The binder covers a patch on a RidA family protein from Bacillales, where helices and neighbouring loops form one surface. It is a minibinder of 93 residues. All structures and binding effects described here are computed predictions, and none has been measured.

Target sequence: MEIVNPKTLTDKVTSVISHVVVTTVSKLAFISGQVSVDETGALVGSGDYYAQAIQVFTNLKYALEAVRADPLYIAKMNIFVVNHNSELISIIFDAGFHVFGPNWPKTASTYIGVQALADPEWLIEIDAIVIFP

Starting binder: GEEDELKFLSDEEIEELFKKAKDAYKNGEDPMKYLKQFPFSFSNLFYSLIENYDEESDKLLEALLKYLKNSKKKRRKRVYKALKKEYEKLKAQ

Folding the sequences together gives this model.
Amino acid sequence: MEIVNPKTLTDKVTSVISHVVVTTVSKLAFISGQVSVDETGALVGSGDYYAQAIQVFTNLKYALEAVRADPLYIAKMNIFVVNHNSELISIIFDAGFHVFGPNWPKTASTYIGVQALADPEWLIEIDAIVIFP
Amino acid sequence: GEEDELKFLSDEEIEELFKKAKDAYKNGEDPMKYLKQFPFSFSNLFYSLIENYDEESDKLLEALLKYLKNSKKKRRKRVYKALKKEYEKLKAQ
């Protein structure tokens, strides 16, 4: 996997993402959007963005483990946040670093605010595309 | 003050921020005056300081943990607990 951050694009976001990820692939895995539910389907962290972010990233980690993927194999990630405001950025990334630590994937990423997710109690949804060398 | 405002900073601006924070520490000033401007999250700051861990960055890590511990914001206390645990692992190595 090759990271490309050209000088013609800003470096003001590259501490947490990469502008371009280039790879040849033997296999791909597509991780469905993860939401803040536990293994029984019960909501975790009602009304609490940080608690929900922790659960969502934990579910993403479980999905990676199930396909024996290192978090650094994530080539693209989409982060959807209900009723986004600027204070939530630090909450989401603090949760991500809590779950992944030094293995946080600085990868091609989209972060957007949305009006609602499929369940109105879900505040955060994250999906990912995983590549295998 | 205690600002949660996130800023988008270039690599050069981040290097200047670290330089100012180190100079502040050496002058007996609170490095967090500058470090609270670090982009995205305090966890991002923590792990950025660990990447090039040395005696000066250790002092900045201590300043960060003290800042988070003394915050009245419940969210920062959660972050403090997580990062303090990781810092203790680092110091035990």

Each candidate is built on the template, the best design so far, and compared with it. Target residues are labelled as such, and all others belong to the binder.

## Candidate 1

L9F changes a loop, while D11H, E51D and R78Q change helices 1, 2 and 4. The starting binder has no reliable pose, so its contacts are unknown. Predicted binding is essentially unchanged. The candidate also finds no definite placement, and the template stays.

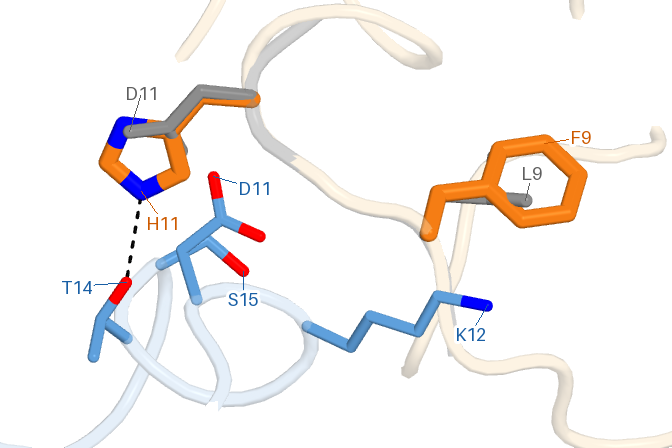
Binder mutations D11H and L9F near target D11, K12 and S15, with old side chains gray, new ones orange and target residues blue. Throughout, dashed lines are the polar contacts of just the one model drawn; the description keeps to bonds found in a majority of the models.

## Candidate 2

F8Y in a loop, F42I in helix 2, and R75Y and R78D in helix 4 modify the same unplaced binder. This candidate ranks better and becomes the template.

A defined interface appears. Y75 rests against target Y50, I91 and D94, hydrogen-bonding to the last, while D78 hydrogen-bonds to target Y50 and H98. Y8 lies against target K12 and V13, and I42 grazes target D94. Removing two positive charges may suit this partly nonpolar surface, though no mutation can be credited alone.

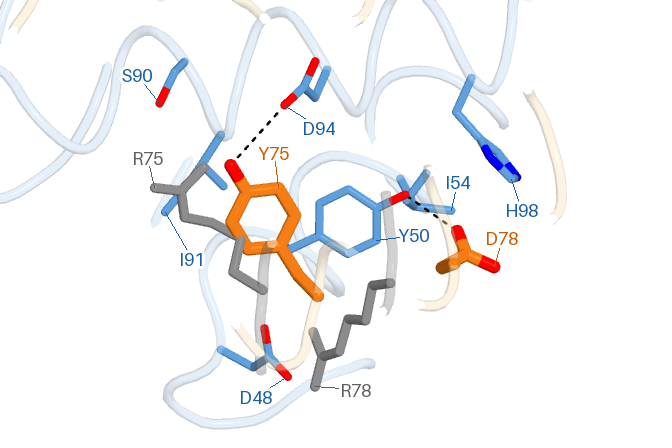
R75Y and R78D beside target Y50, I91, D94 and H98.

## Candidate 3

The mutations are S10T, F40Y, S41I and A82G. In the template, S10 touches target K12, and A82 touches target H98. F40 sits against target V13, V16 and F93, while S41 contacts target S90 and F93 and hydrogen-bonds to target D94.

Predicted binding is much weaker, and no dependable pose remains. Tyrosine may push a hydroxyl into a nonpolar patch, and branched isoleucine may crowd the tight approach at position 41.

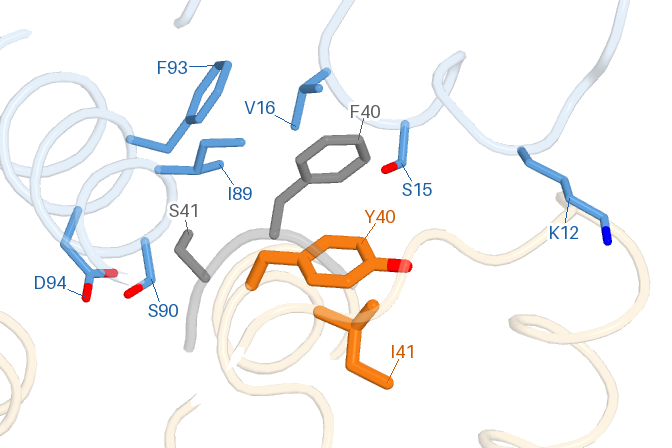
F40Y and S41I with target V16, S90, F93 and D94.

## Candidate 4

L9K, F38W, I42F and D78E come together. L9 brushes target D11 and K12, I42 brushes target D94, and F38 has no lasting contact. D78 hydrogen-bonds to target Y50 and H98.

The candidate ranks worse. E78 still touches target Y50 but makes neither hydrogen bond, perhaps because its extra methylene misplaces the carboxylate. The bonds from N44 to target S15 and from Y75 to target D94 also disappear. The other mutated positions keep their marginal roles.

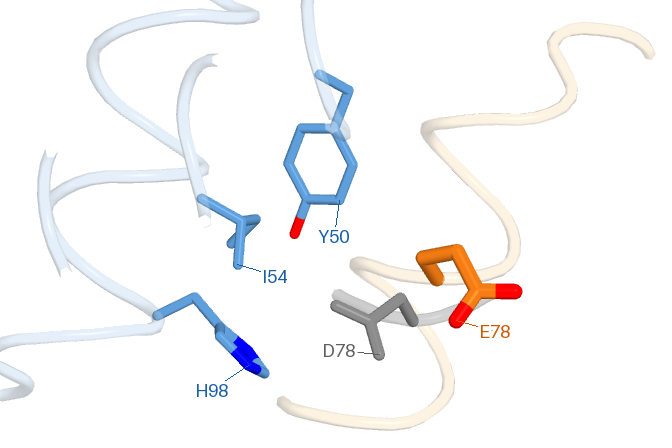
D78E beside target Y50, I54 and H98.

## Candidate 5

This candidate carries L6S, S41I, I42R and N44Y. L6 leans on target I89, I42 skims target D94, and S41 hydrogen-bonds to that aspartate. N44 bonds to target S15 and contacts target V16 and F97.

The set is predicted to be severely damaging, leaving the binder without a clear pose. Both candidates containing S41I fare this way, which suggests limited room there, although a large ring replacing N44 could also be responsible.

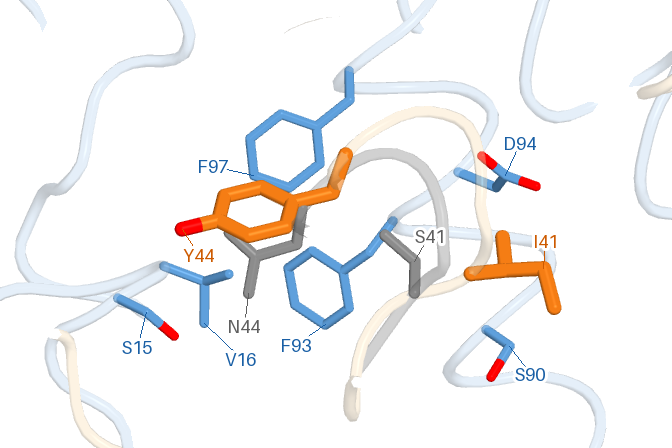
S41I and N44Y among target S15, V16, F93, D94 and F97.

## Candidate 6

L6P, E12Y and Y47D replace a leucine touching target I89, a glutamate grazing target D11, and a tyrosine lying across target F97, G101 and P102.

Predicted binding is greatly reduced, with no settled placement. Aspartate at 47 would swap a broad ring for a small charged group on a nonpolar surface, while proline at 6 might distort the loop.

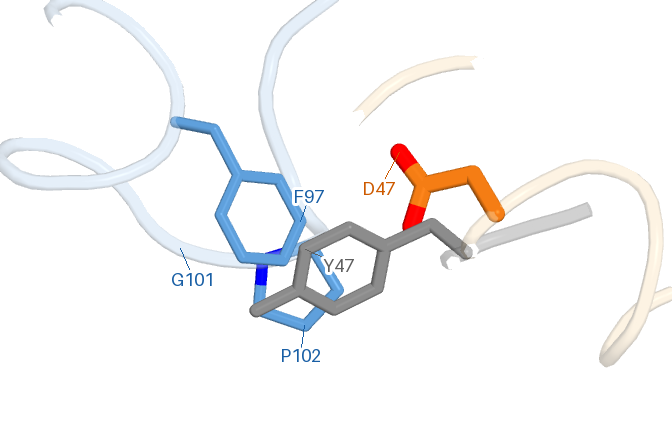
Y47D facing target F97, G101 and P102.

## Candidate 7

Y8D, S43A and N44M alter three contacting residues. Y8 meets target K12 and V13. S43 touches target F97 and grips target D94 through both its backbone and its hydroxyl, and N44 hydrogen-bonds to target S15.

This combination ranks far worse and yields no trustworthy pose. Alanine and methionine cannot reproduce those side-chain hydrogen bonds, a plausible cause alongside the loss of the ring at 8.

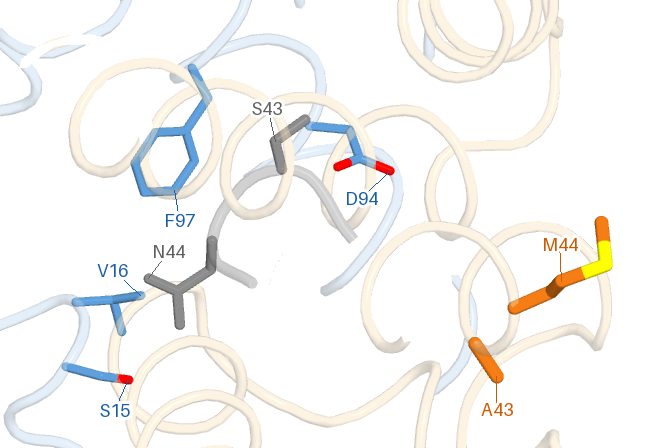
N44M and S43A with target S15, V16, D94 and F97.

## Candidate 8

P39R and S41G change the loop before helix 2, and R76H changes helix 4. P39 only brushes target S15, S41 contacts target S90, F93 and D94, and R76 has no persistent partner.

Predicted binding is improved, and this becomes the template. R39 hydrogen-bonds to the backbone of target S86, lies along target I89, and forms a backbone hydrogen bond with target S90. G41 gives up serine's bond to target D94, and H76 makes no lasting contact. Nearer the amino terminus, contacts rearrange and L6 leaves target I89. Arginine's reach and glycine's flexibility may together let the loop settle against the target helix.

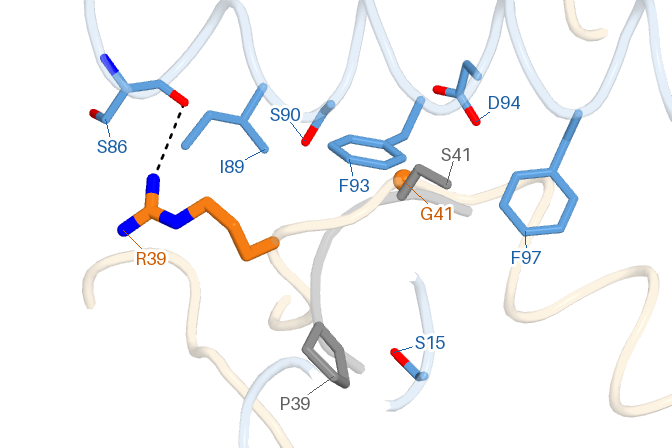
S41G and P39R along target S86, I89, S90 and D94.

## Candidate 9

The mutations are R39N, F40Q, Y47W and A82I. R39 engages target S86, I89 and S90, and F40 nestles among target V13, V16, I89 and F93. Y47 covers target F97, G101 and P102, and A82 meets target H98.

These changes are predicted to diminish binding sharply, and the pose becomes uncertain. Asparagine probably lacks arginine's reach, glutamine is a poor match for a hydrophobic patch, and the other two add bulk at existing contacts.

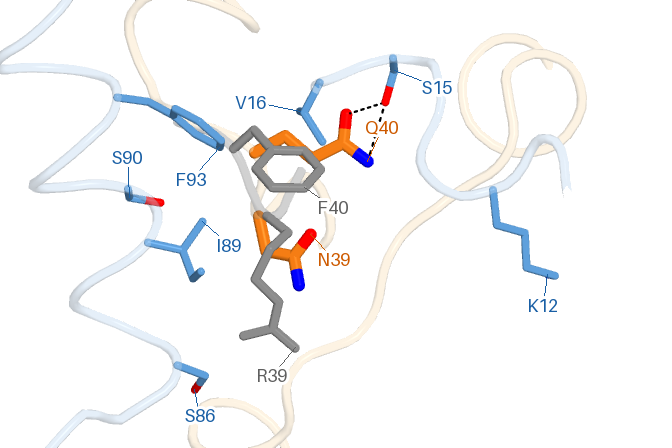
F40Q and R39N near target V16, S86, I89 and F93.

## Candidate 10

L6W, L9V, E12L and I14V cluster near the amino terminus. L6 grazes target S90, L9 grazes target D11, K12 and S15, and I14 grazes target S15. E12 has no stable contact.

Predicted binding is weaker, and the binder shifts. W6 now touches target V4, L12 touches target D11, and the valines make only glancing contacts. The new nonpolar contacts apparently fail to offset the losses, which include the salt bridge from E13 to target K12 and the bond from R39 to target S86.

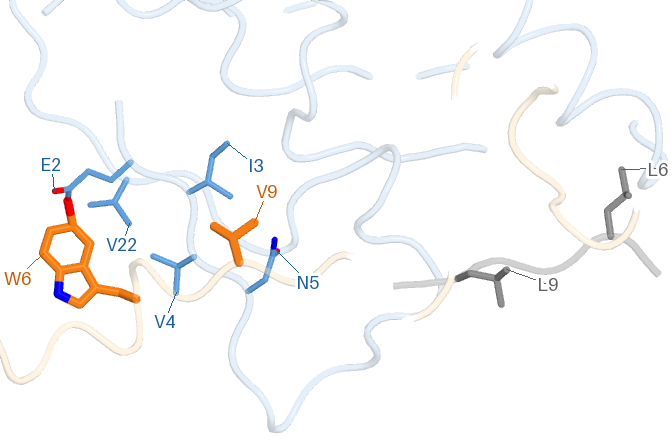
L6W and L9V near target I3, V4 and N5.

## Candidate 11

L9V, F38L, R39L and N44R are combined. L9 and F38 touch the target only lightly, R39 bonds to target S86 and S90, and N44 rests on target F97.

The candidate ranks much worse, with no credible pose. Leucine cannot make arginine's side-chain hydrogen bond, and arginine may be too long for position 44, as tyrosine and methionine may be too bulky.

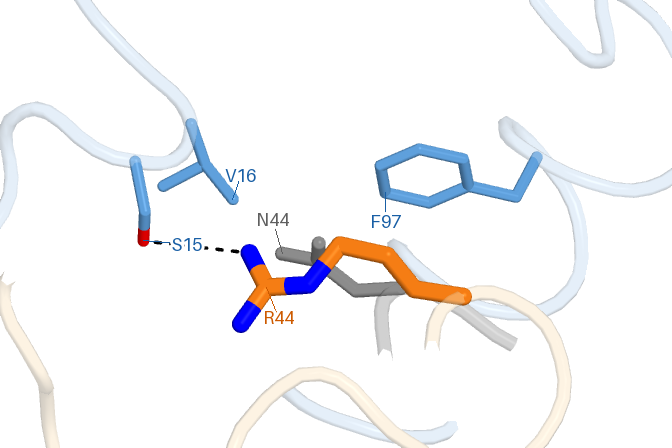
N44R beside target S15, V16 and F97.

## Candidate 12

R39P, G41S and I42F restore three starting residues, and D78K reverses a charge. R39 holds target S86, I89 and S90, and G41 skims target S90 and D94. The backbone of I42 bonds to target D94, while D78 touches target Y50.

Predicted binding is far weaker, and no firm pose emerges. P39 and S41 are compatible with a defined interface in candidate 2, so suspicion also falls on F42 and on the positive charge at 78.

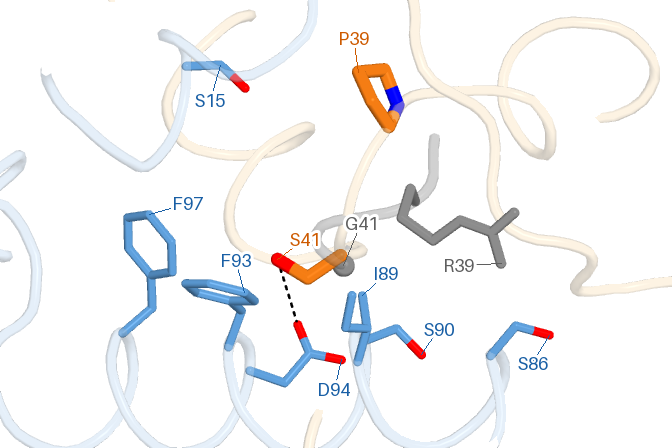
G41S and R39P opposite target S86, I89, S90 and D94.

## Candidate 13

This candidate introduces D11R, I14K, S48D and A82G. Binder D11 lies loosely against target D11 and S15, and I14 brushes target S15. S48 has no regular partner, and A82 contacts target H98.

The mutations are predicted to boost binding, giving a new template. R11 makes a backbone hydrogen bond to target D11, and K14 bonds to target S15. D48 has no steady contact, and G82 only grazes target H98. Elsewhere, D78 regains its bonds to target Y50 and H98, and N44 bonds to the backbone of target S15, though a few other contacts fade. Removing a negative charge near the target aspartate may help, but R11 shows no salt bridge.

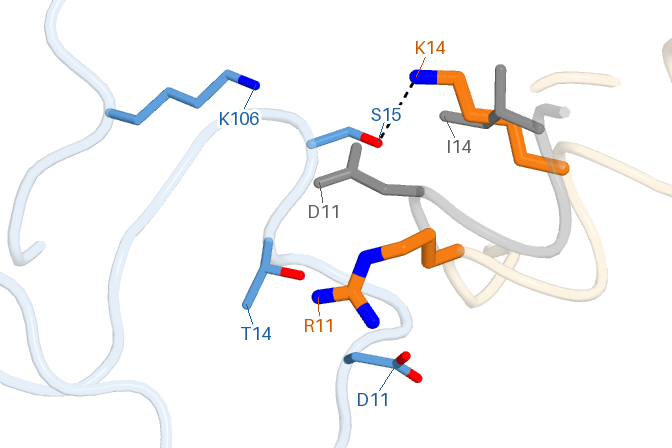
D11R and I14K near target D11, T14, S15 and K106.

## Candidate 14

L9I, K14F and F38M affect two light contacts and one hydrogen bond. L9 skims target D11 and K12, F38 skims target S15, and K14 bonds to that serine.

Predicted binding is strongly reduced, and the placement is no longer reliable. Phenylalanine cannot supply lysine's bond. Earlier templates manage with isoleucine at 14, however, so ring bulk or the accompanying mutations may matter too.

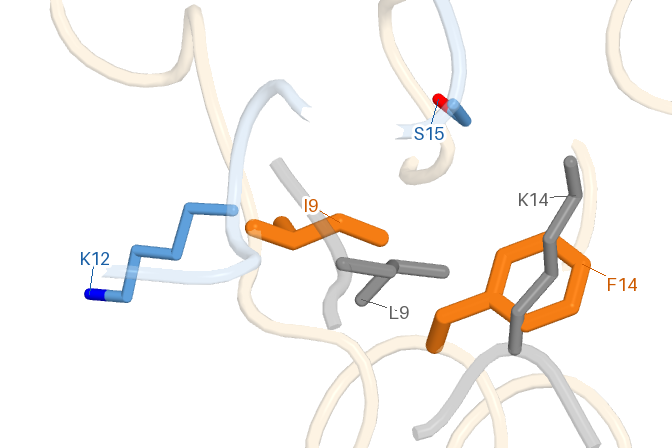
L9I and K14F beside target K12 and S15.

## Candidate 15

The mutations are Y8Q, R39T, Y75L and G82L. Y8 touches target V13, and R39 engages target S86, I89 and S90. Y75 lies against target Y50 and I91, while G82 just reaches target H98.

Together they are predicted to be highly damaging, with no convincing pose. Losing two aromatic rings and the long arginine probably weakens several anchors at once, and leucine may crowd position 82.

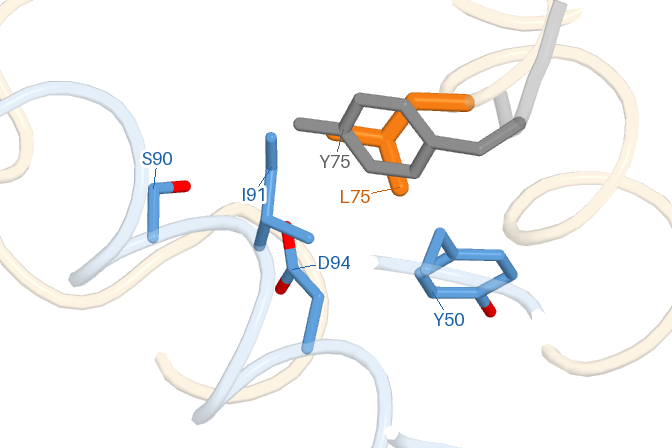
Y75L among target Y50, S90, I91 and D94.

## Candidate 16

E5S, D23E, F38W and L61I lie mostly outside the interface. Only F38 has a contact, a slight one with target S15.

Predicted binding is stronger, and the mutations are kept. None of the new residues touches the target steadily. S10 gains contact with target K12, while E13 loses its salt bridge to it. N44 trades target F97 for V16 and bonds to the side chain of target S15 instead of its backbone. These contacts do not readily explain the gain.

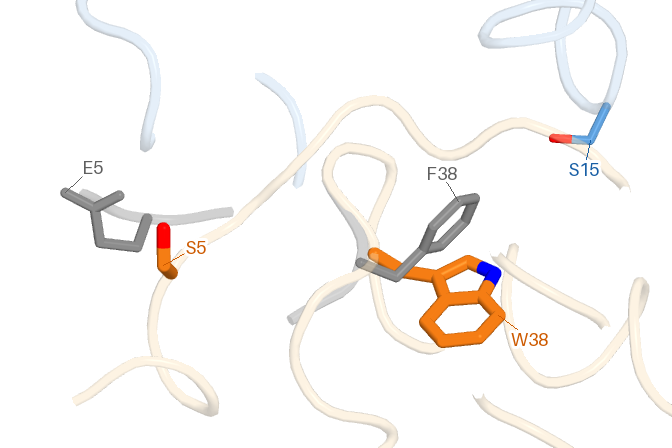
F38W and E5S, with target S15 shown.

## What the target asks of a binder

The best design is candidate 16, which also carries the mutations of candidates 2, 8 and 13. It ranks far better than the start and has a confidently predicted interface.

Final binder: GEEDSLKYLSREEKEELFKKAKEAYKNGEDPMKYLKQWRFGISNLFYDLIENYDEESDKLIEALLKYLKNSKKKYHKDVYKGLKKEYEKLKAQ

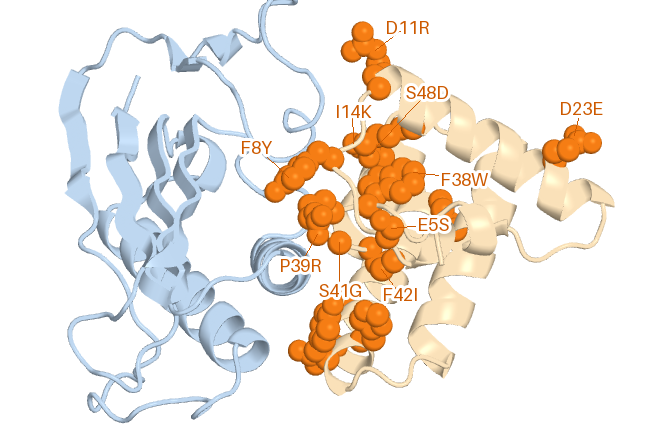
The final complex, with the target pale blue, the binder pale orange and side chains that differ from the start as orange spheres.

Because mutations come in groups, preferences at single positions are inferences. The predictions favor aromatic rings on three largely nonpolar patches: F40 on target V13, V16, I89 and F93, Y47 on target F97, G101 and P102, and Y75 on target Y50 and I91, supported by V79.

Between these, they favor well-fitted polar groups. Target D94 accepts hydrogen bonds from the backbone at 42 and 43 and from the S43 hydroxyl, next to a small residue at 41. Long R39 reaches target S86, and short, acidic D78 fits beside target Y50 and H98. Along the target's loop, N44 and K14 bond to target S15, the R11 backbone bonds to target D11, and Y8 and S10 rest on target K12.

The predictions disfavor sets that put polar groups at 40, remove the rings at 8, 47 or 75, or replace R39 or S43. They also argue against added bulk at 41, 44 and 82, and against a longer or positive side chain at 78.